# Substitutions in a minibinder against an archaeal GTP-dependent dephospho-CoA kinase

The target is a GTP-dependent dephospho-CoA kinase from a Thermoproteota archaeon. Its site combines a loop rich in charged residues with a largely nonpolar surface on the adjoining helix and strands.

Target sequence: MLLKGNELVVDVKLRDECRAILAKPRGPLRKSLGAEVFRGCRLIVAVGDRVSASLVEAGVEPDVAIVDMMEKRERVDLPALLLGRRVIETGNPAGTITREAWRSVQDAIAAAIGGEKVTVLVDGEEDLLGFPAVILSPIDAAVVYGQPGRGAVVVRVDEERRTEAIELLERCFEPYGQWGN

Starting binder sequence: SEEEFRRRAERYYERSERYLDDVERYLDSAGGVSKEEIRRRAFAVGEEIGELNRERKRIEREFPELIDPETDERFDRLYRREFHVLLRFARLQN

Backbone model:
Amino acid sequence: MLLKGNELVVDVKLRDECRAILAKPRGPLRKSLGAEVFRGCRLIVAVGDRVSASLVEAGVEPDVAIVDMMEKRERVDLPALLLGRRVIETGNPAGTITREAWRSVQDAIAAAIGGEKVTVLVDGEEDLLGFPAVILSPIDAAVVYGQPGRGAVVVRVDEERRTEAIELLERCFEPYGQWGN
Amino acid sequence: SEEEFRRRAERYYERSERYLDDVERYLDSAGGVSKEEIRRRAFAVGEEIGELNRERKRIEREFPELIDPETDERFDRLYRREFHVLLRFARLQN
Repeated sequence: MLLKGNELVVDVKLRDECRAILAKPRGPLRKSLGAEVFRGCRLIVAVGDRVSASLVEAGVEPDVAIVDMMEKRERVDLPALLLGRRVIETGNPAGTITREAWRSVQDAIAAAIGGEKVTVLVDGEEDLLGFPAVILSPIDAAVVYGQPGRGAVVVRVDEERRTEAIELLERCFEPYGQWGN
Repeated sequence: SEEEFRRRAERYYERSERYLDDVERYLDSAGGVSKEEIRRRAFAVGEEIGELNRERKRIEREFPELIDPETDERFDRLYRREFHVLLRFARLQN
């Protein structure tokens, strides 16, 4: 068991054999992300720089944006994601989910439920943080992540999606680091 | 044209570097400035950086074949300065 309640009990890394499994979209694919996509949702959680930029360009402000340190100039609107928002910084090495990053996403979602707009700024890679995004978001939240070459995936969180994410986490991740960490 | 690209790119570099130099000096001396003042200045900085980014995007769209590796790296260096400036504002607001 990698989870105790809503807590990640150990840093984890993705098993190599699961990369193809995770490449499959886990919800409807969208070519555009206008406000109508999110009608009735409780919260919008964006995972990735491109998805976050696409939402902002469409006039949709994510309640939580999970993005990397943005060292290369992509299509990200830096002021919209960094100014006027609470910024939580965390590390998350490539191919991993760390307890620090898990907690940061948890804190971001809790703040967003309270009405704040939050950016989780990741030193490393943010894409696997879709797992805490789905698992920790309230029912009826929308978690949005990019699918290379296909557009964006929109996951409407319910108990089935949360259970599926937990099962996939347990199946595809293994403890990272050593005993006593 | 290549001449037009060079003029636009050089104007963009000069404007961006001059503005970022000014903002960095402001931030270096911002100790003791109220959070309200920081928020007001951050909004103005965000507006100008947004405008600079839009001009860079226009140059890239109008002259895609002229974006060589040197130009690409110079654009990335300015982008990284913009990012760090905005992050400094975000940290002061927290």

The 94-residue binder initially meets the site mainly through helix 3. All structures and outcomes here come from computational predictions of the interface, not from measurements. Each trial makes one or more substitutions in the baseline, the best design up to that point.

## Trial 1: G50S

From what the model says, G50S likely enhances binding. In binder helix 2, G50 only grazes target P79, whereas serine forms a hydrogen bond with target D77. A small hydroxyl group suits this carboxylate, and replacing glycine may also steady the helix. G50S enters the baseline.

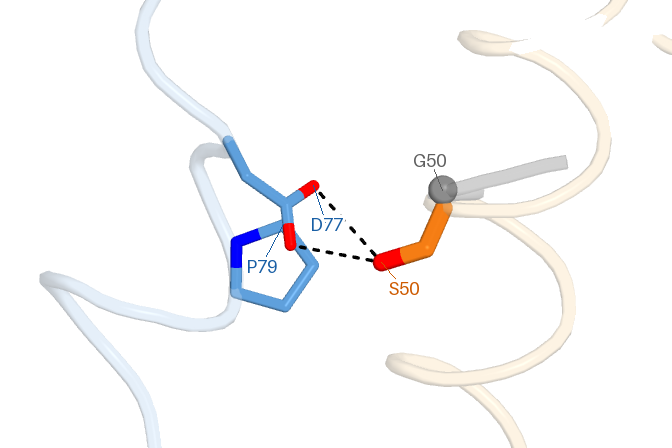
G50S beside target D77 and P79, with the old side chain gray, the new one orange and target residues blue. Throughout, dashed lines are the polar contacts of just the one model drawn; the text goes by what most predictions agree on, which may be fewer bonds.

## Trial 2: F83N

Incorporating F83N is predicted to reduce affinity. The F83 ring, in binder helix 3, rests against target M69, L78, L82 and L121. Asparagine offers only a hydrogen bond to the backbone of target M69, probably poor compensation for leaving these nonpolar side chains uncovered. The baseline keeps F83.

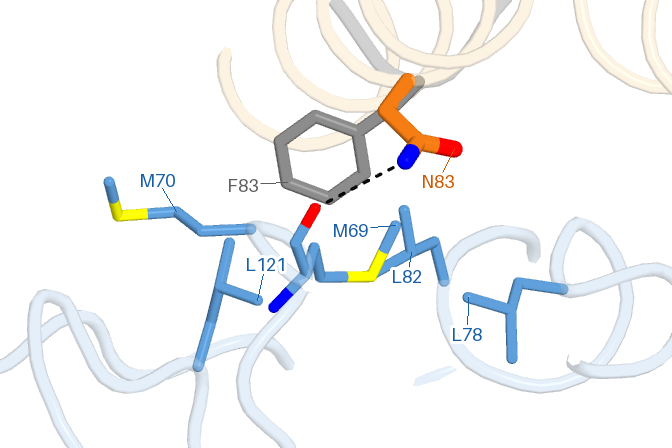
F83N with target M69, M70, L78, L82 and L121.

## Trial 3: F75S

With F75S in place, predicted binding stays about level. In helix 3, the binder trades ring packing against target R73 for hydrogen bonds with target R75, one involving backbone. The two kinds of contact may be of similar value here. The baseline is unchanged.

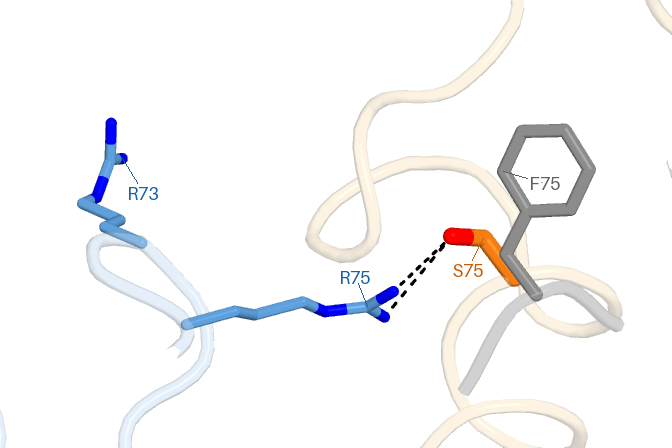
F75S near target R73 and R75.

## Trial 4: I67T

The model suggests that I67T has little effect on binding. I67, in a binder loop, merely brushes target R73, and threonine makes no stable contact, so there seems little to lose. The substitution is not kept.

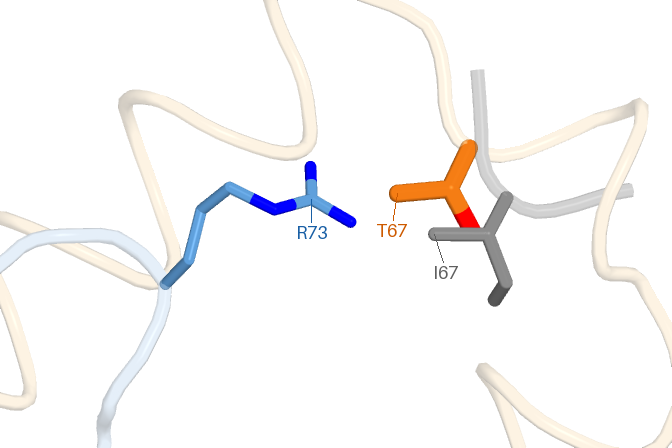
I67T and target R73.

## Trial 5: I67V and R91E

Incorporating I67V and R91E is expected to reduce affinity sharply. V67 loses the marginal loop contact, while in helix 3 the salt bridge from R91 to target E89 becomes a pairing of like charges. The binder shifts: its K57 gains a salt bridge to target D77, but the S50 hydrogen bond disappears, as does packing by its I49 and Y79. Repulsion is the likelier cause, since position 67 tolerates threonine, although R91E is not tested alone. Neither substitution is kept.

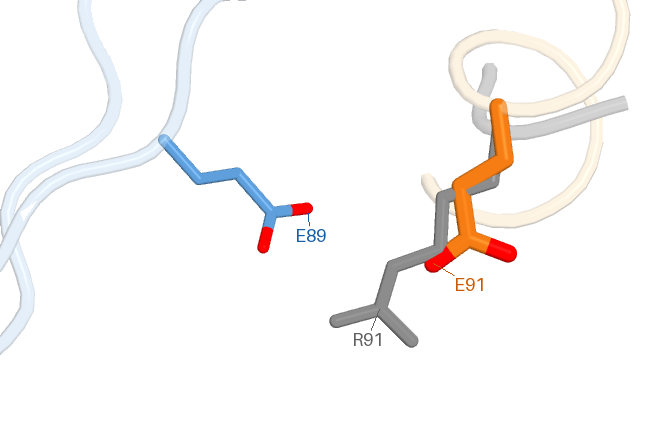
R91E opposite target E89.

## Trial 6: D76T and L86Y

With D76T and L86Y in place, computed binding falls steeply. Both lie in helix 3. Threonine gives up the salt bridge to target R73, and tyrosine retains target P79, L82 and L83 but loses L78. Binder Y79 and F83 also leave target L78, while binder A42 and F89 reach target L83. The larger ring may crowd the nonpolar patch, but its effect cannot be separated from the lost charge. The baseline stands.

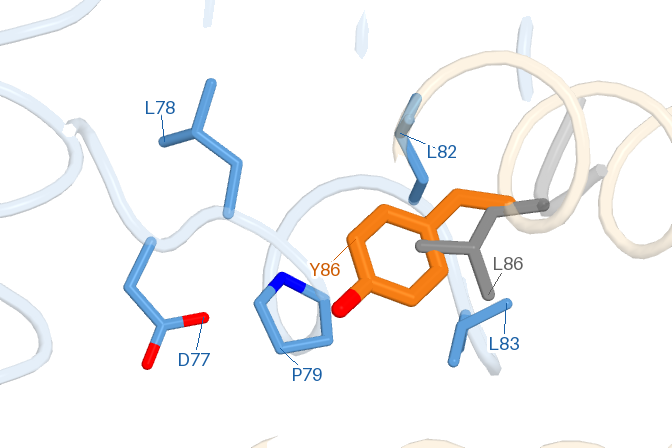
L86Y among target D77, L78, P79, L82 and L83.

## Trial 7: P69D and E73D

According to the model, P69D and E73D together likely enhance binding. Neither original helix 3 residue contacts the target steadily. Binder D73 now forms a salt bridge with target R73, while binder D69 stays out of contact. The new charge pair may help, as may an indirect effect of replacing proline. Both substitutions enter the baseline, in which binder R56, E60 and F75 lie against target R75.

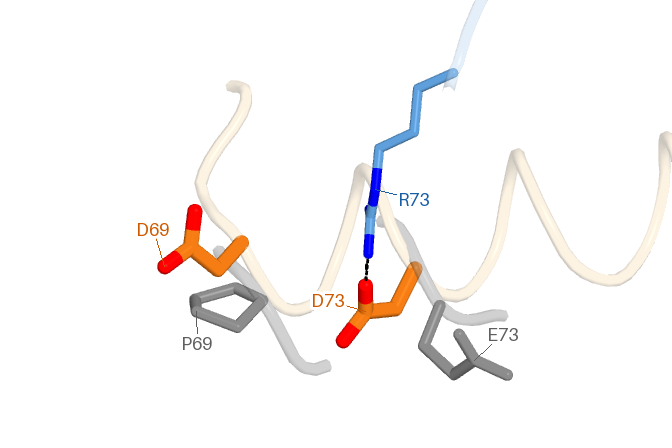
E73D and P69D, shown with target R73.

## Trial 8: K57H and F75D

Incorporating K57H and F75D is predicted to weaken affinity greatly. In the baseline, K57 of helix 2 forms a salt bridge with target E57, and binder F75 lies against target R75. The variant has no reliably predicted placement, so its contacts cannot be interpreted. Mostly neutral histidine would be a poor replacement for lysine's charge, but either change could be responsible. Both are discarded.

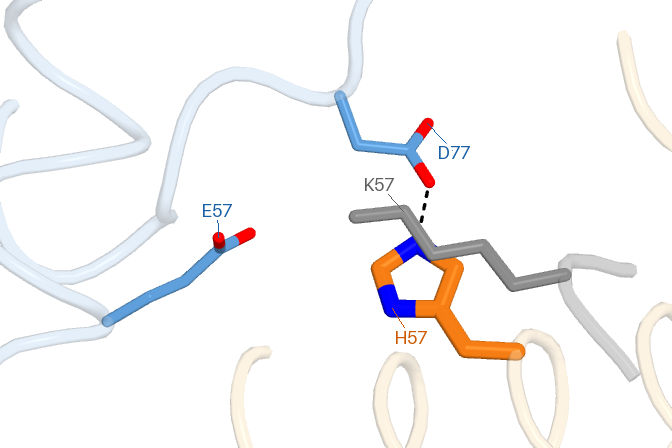
K57H with target E57 and D77.

## Trial 9: F83N

With F83N placed in the updated baseline, predicted binding falls. Phenylalanine here spans target M69, M70, L78, L82 and L121, while asparagine reaches only M69. The salt bridges from binder K57 to target E57 and binder D72 to target R73 also vanish, along with binder Y79's packing against target L78. The ring therefore appears to help seat the wider interface, and F83 stays.

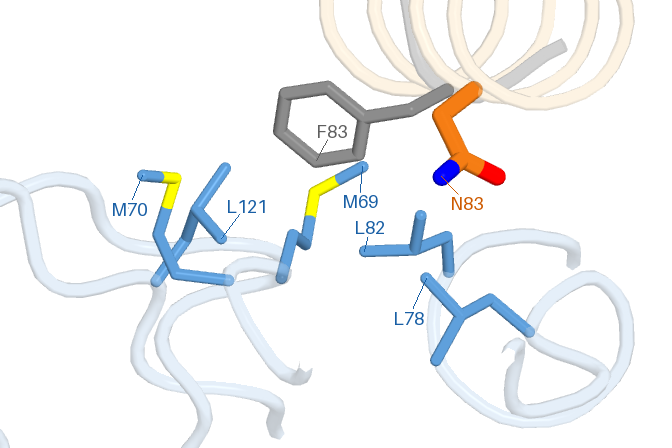
F83N alongside target M69, M70, L78, L82 and L121.

## Trial 10: R56Y and L87K

From what the model says, R56Y with L87K likely diminishes binding. Tyrosine in helix 2 still lies against target R75 and removes a like-charge pairing, but binder E60 and D72 lose their salt bridges to that arginine. Lysine in helix 3 keeps contact with target L121, bringing a charge near a nonpolar residue. These changes apparently outweigh new links from binder D73 to target K72 and binder F75 to target R75. The baseline is retained.

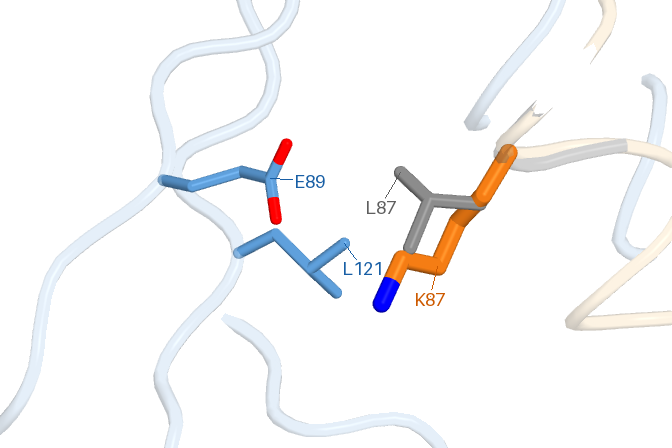
L87K near target E89 and L121.

## Trial 11: F75L and L86D

Incorporating F75L and L86D is expected to lower affinity substantially. The model cannot place this variant with confidence. Baseline F75 contacts target R75, and L86 nestles among target L78, P79, L82 and L83. Burying aspartate in that nonpolar patch is the more plausible liability, given that position 75 tolerates serine in an earlier baseline. Neither change is carried forward.

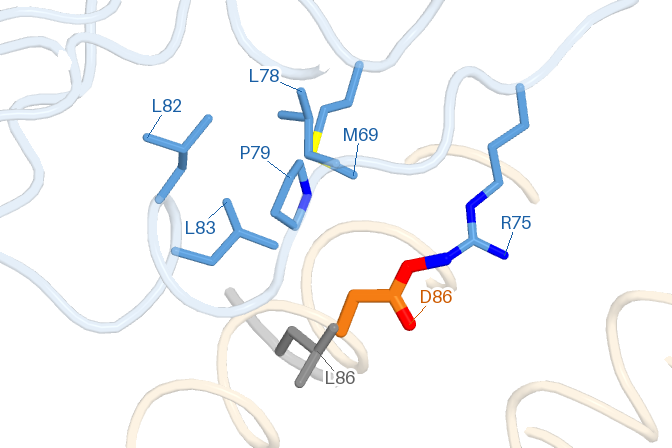
L86D with target M69, R75, L78, P79, L82 and L83.

## Trial 12: Y79L and F83L

With Y79L and F83L in place, modelled binding drops sharply. Y79, in helix 3, forms a hydrogen bond to the backbone of target M69 and lies along target R75, V76 and L78; leucine keeps only R75. At binder position 83, leucine retains target M69 and L78 but misses M70, L82 and L121. Binder L87 gains target L82, while binder R80 loses its packing with target M70. Nonpolar character alone seems insufficient without the reach of the rings, and both aromatics stay.

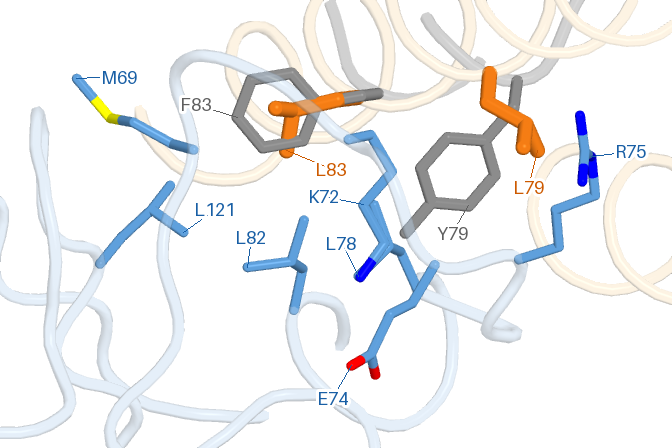
F83L and Y79L with target M69, R75, L78, L82 and L121.

## Trial 13: R56H and Y79A

The model indicates that R56H with Y79A likely diminishes binding greatly. Histidine keeps the packing against target R75 and swaps a like-charge contact for a hydrogen bond. Alanine also touches target R75 but loses M69, V76 and L78. Binder Y12 and N53 gain contact with the arginine, yet binder E60 and D72 lose their salt bridges to it, as in the other trial replacing R56. The missing ring and the disturbed charge network may both contribute. The baseline stands.

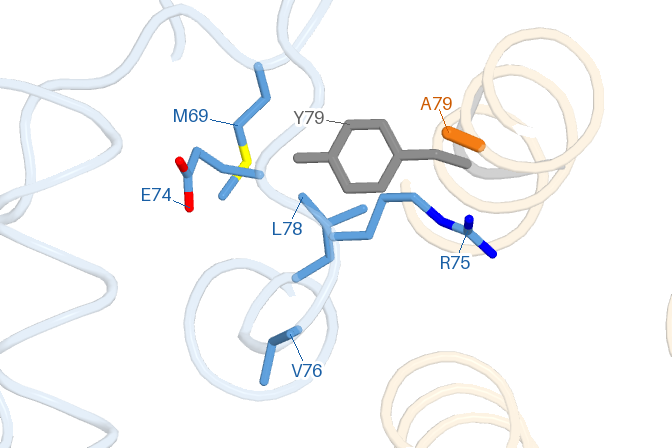
Y79A facing target M69, E74, R75, V76 and L78.

## Trial 14: R80I

Incorporating R80I is predicted to leave affinity essentially unaltered. R80, in helix 3, packs against target M70 and forms a hydrogen bond to its backbone. Isoleucine scarcely reaches it, while binder D76 gains contact with target K72. The arginine's contacts seem dispensable or easily offset, but the baseline keeps R80.

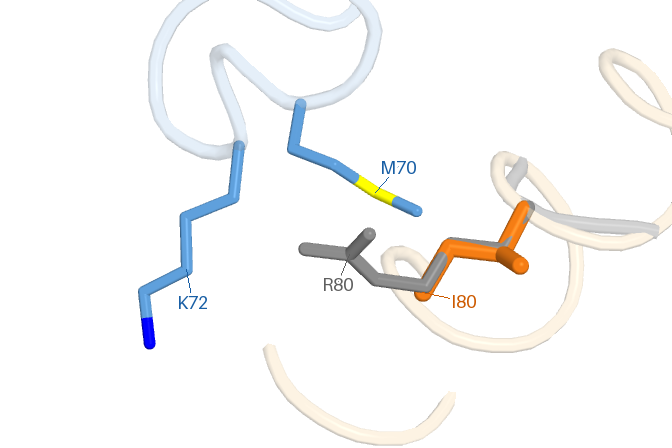
R80I beside target M70 and K72.

## Trial 15: D72R and Y79L

With D72R and Y79L in place, predicted binding falls markedly. D72, in helix 3, forms salt bridges with target R73 and R75, which an arginine would be expected to repel. Neither new residue holds a stable contact. Binder R56 also loses its packing with target R75, and binder K57 its bridge to target E57. Charge reversal and ring loss are both plausible causes, and neither substitution is kept.

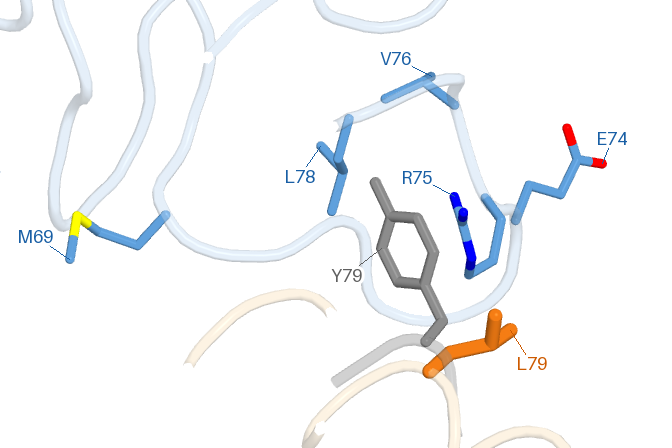
Y79L with target M69, E74, R75, V76 and L78.

## Trial 16: S50Q and Y79R

From what the model says, S50Q with Y79R likely weakens binding severely. Glutamine exchanges the hydrogen bond to target D77 for packing against target P79, a contact that binder I49 loses. Arginine abandons the tyrosine's contacts and only skims target E74, while binder R56 separates from target R75. A positive side chain probably fits poorly beside that target arginine, though the lost serine bond may also matter. The baseline is unchanged.

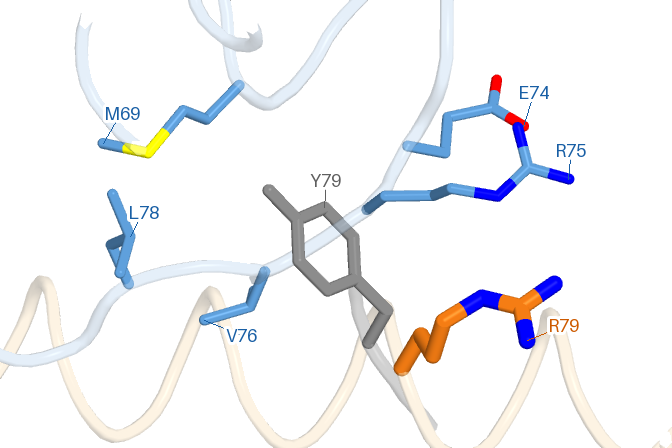
Y79R near target M69, E74, R75, V76 and L78.

## Trial 17: D73H and D76N

Incorporating D73H and D76N is expected to change affinity little. In helix 3, histidine loses the salt bridge to target R73, and asparagine turns the bridge to target R75 into a hydrogen bond. Binder D72 also loses its bridge to target R73, and binder R80 its packing with target M70. The contacts do not readily explain this tolerance, which cautions against crediting D73 alone for the gain in trial 7. The pair is not adopted.

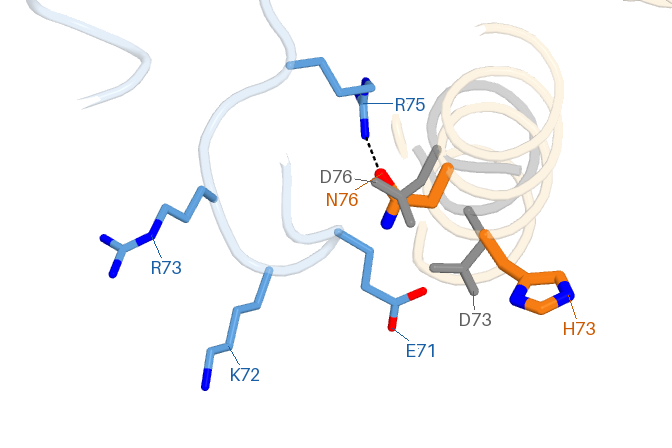
D76N and D73H with target E71, K72, R73 and R75.

## Trial 18: A90V and Q93L

With A90V and Q93L in place, predicted binding rises. Near the end of helix 3, A90 touches target V87, and the larger valine reaches target L82 as well. Position 93 has no stable target contact before or after, while binder F43 newly meets target L83 and G84. Fuller nonpolar packing is a plausible explanation, although an indirect contribution from L93 cannot be excluded. Both substitutions enter the baseline.

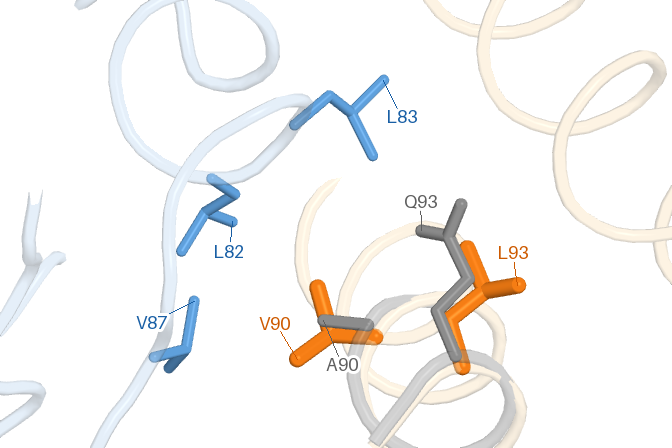
A90V and Q93L with target L82, L83 and V87.

## The best design and what the target favors

The best design carries G50S, P69D, E73D, A90V and Q93L. It is predicted to bind far better than the starting design, with a confidently modelled interface.

Final binder sequence: SEEEFRRRAERYYERSERYLDDVERYLDSAGGVSKEEIRRRAFAVGEEISELNRERKRIEREFPELIDDETDDRFDRLYRREFHVLLRFVRLLN

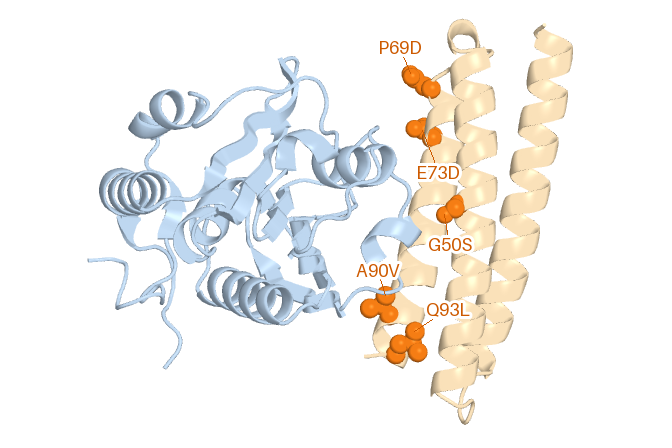
The final complex, with the target pale blue, the binder pale orange and side chains that differ from the start as orange spheres.

The predictions favor a nonpolar core on helix 3. Binder F83 covers target M69, M70, L78, L82 and L121, flanked by leucine at binder position 86 and a compact nonpolar residue such as valine at 90. Binder Y79 supplies both ring packing and backbone hydrogen bonds. Every variant replacing Y79, F83 or L86 is predicted to bind worse, though only F83 is tested alone.

Around this core, the predictions favor complementary polar groups: serine at binder position 50 for target D77, acidic E60 and D72 for target R75, and basic K57 and R91 for target E57 and E89, respectively. Binder positions 67, 73, 75 and 80 each tolerate at least one replacement, as does 76 with asparagine. The changes to avoid, by these predictions, are shrinking the core aromatics, putting polar or charged groups into the leucine-rich patch, and reversing the charges at binder positions 72 and 91.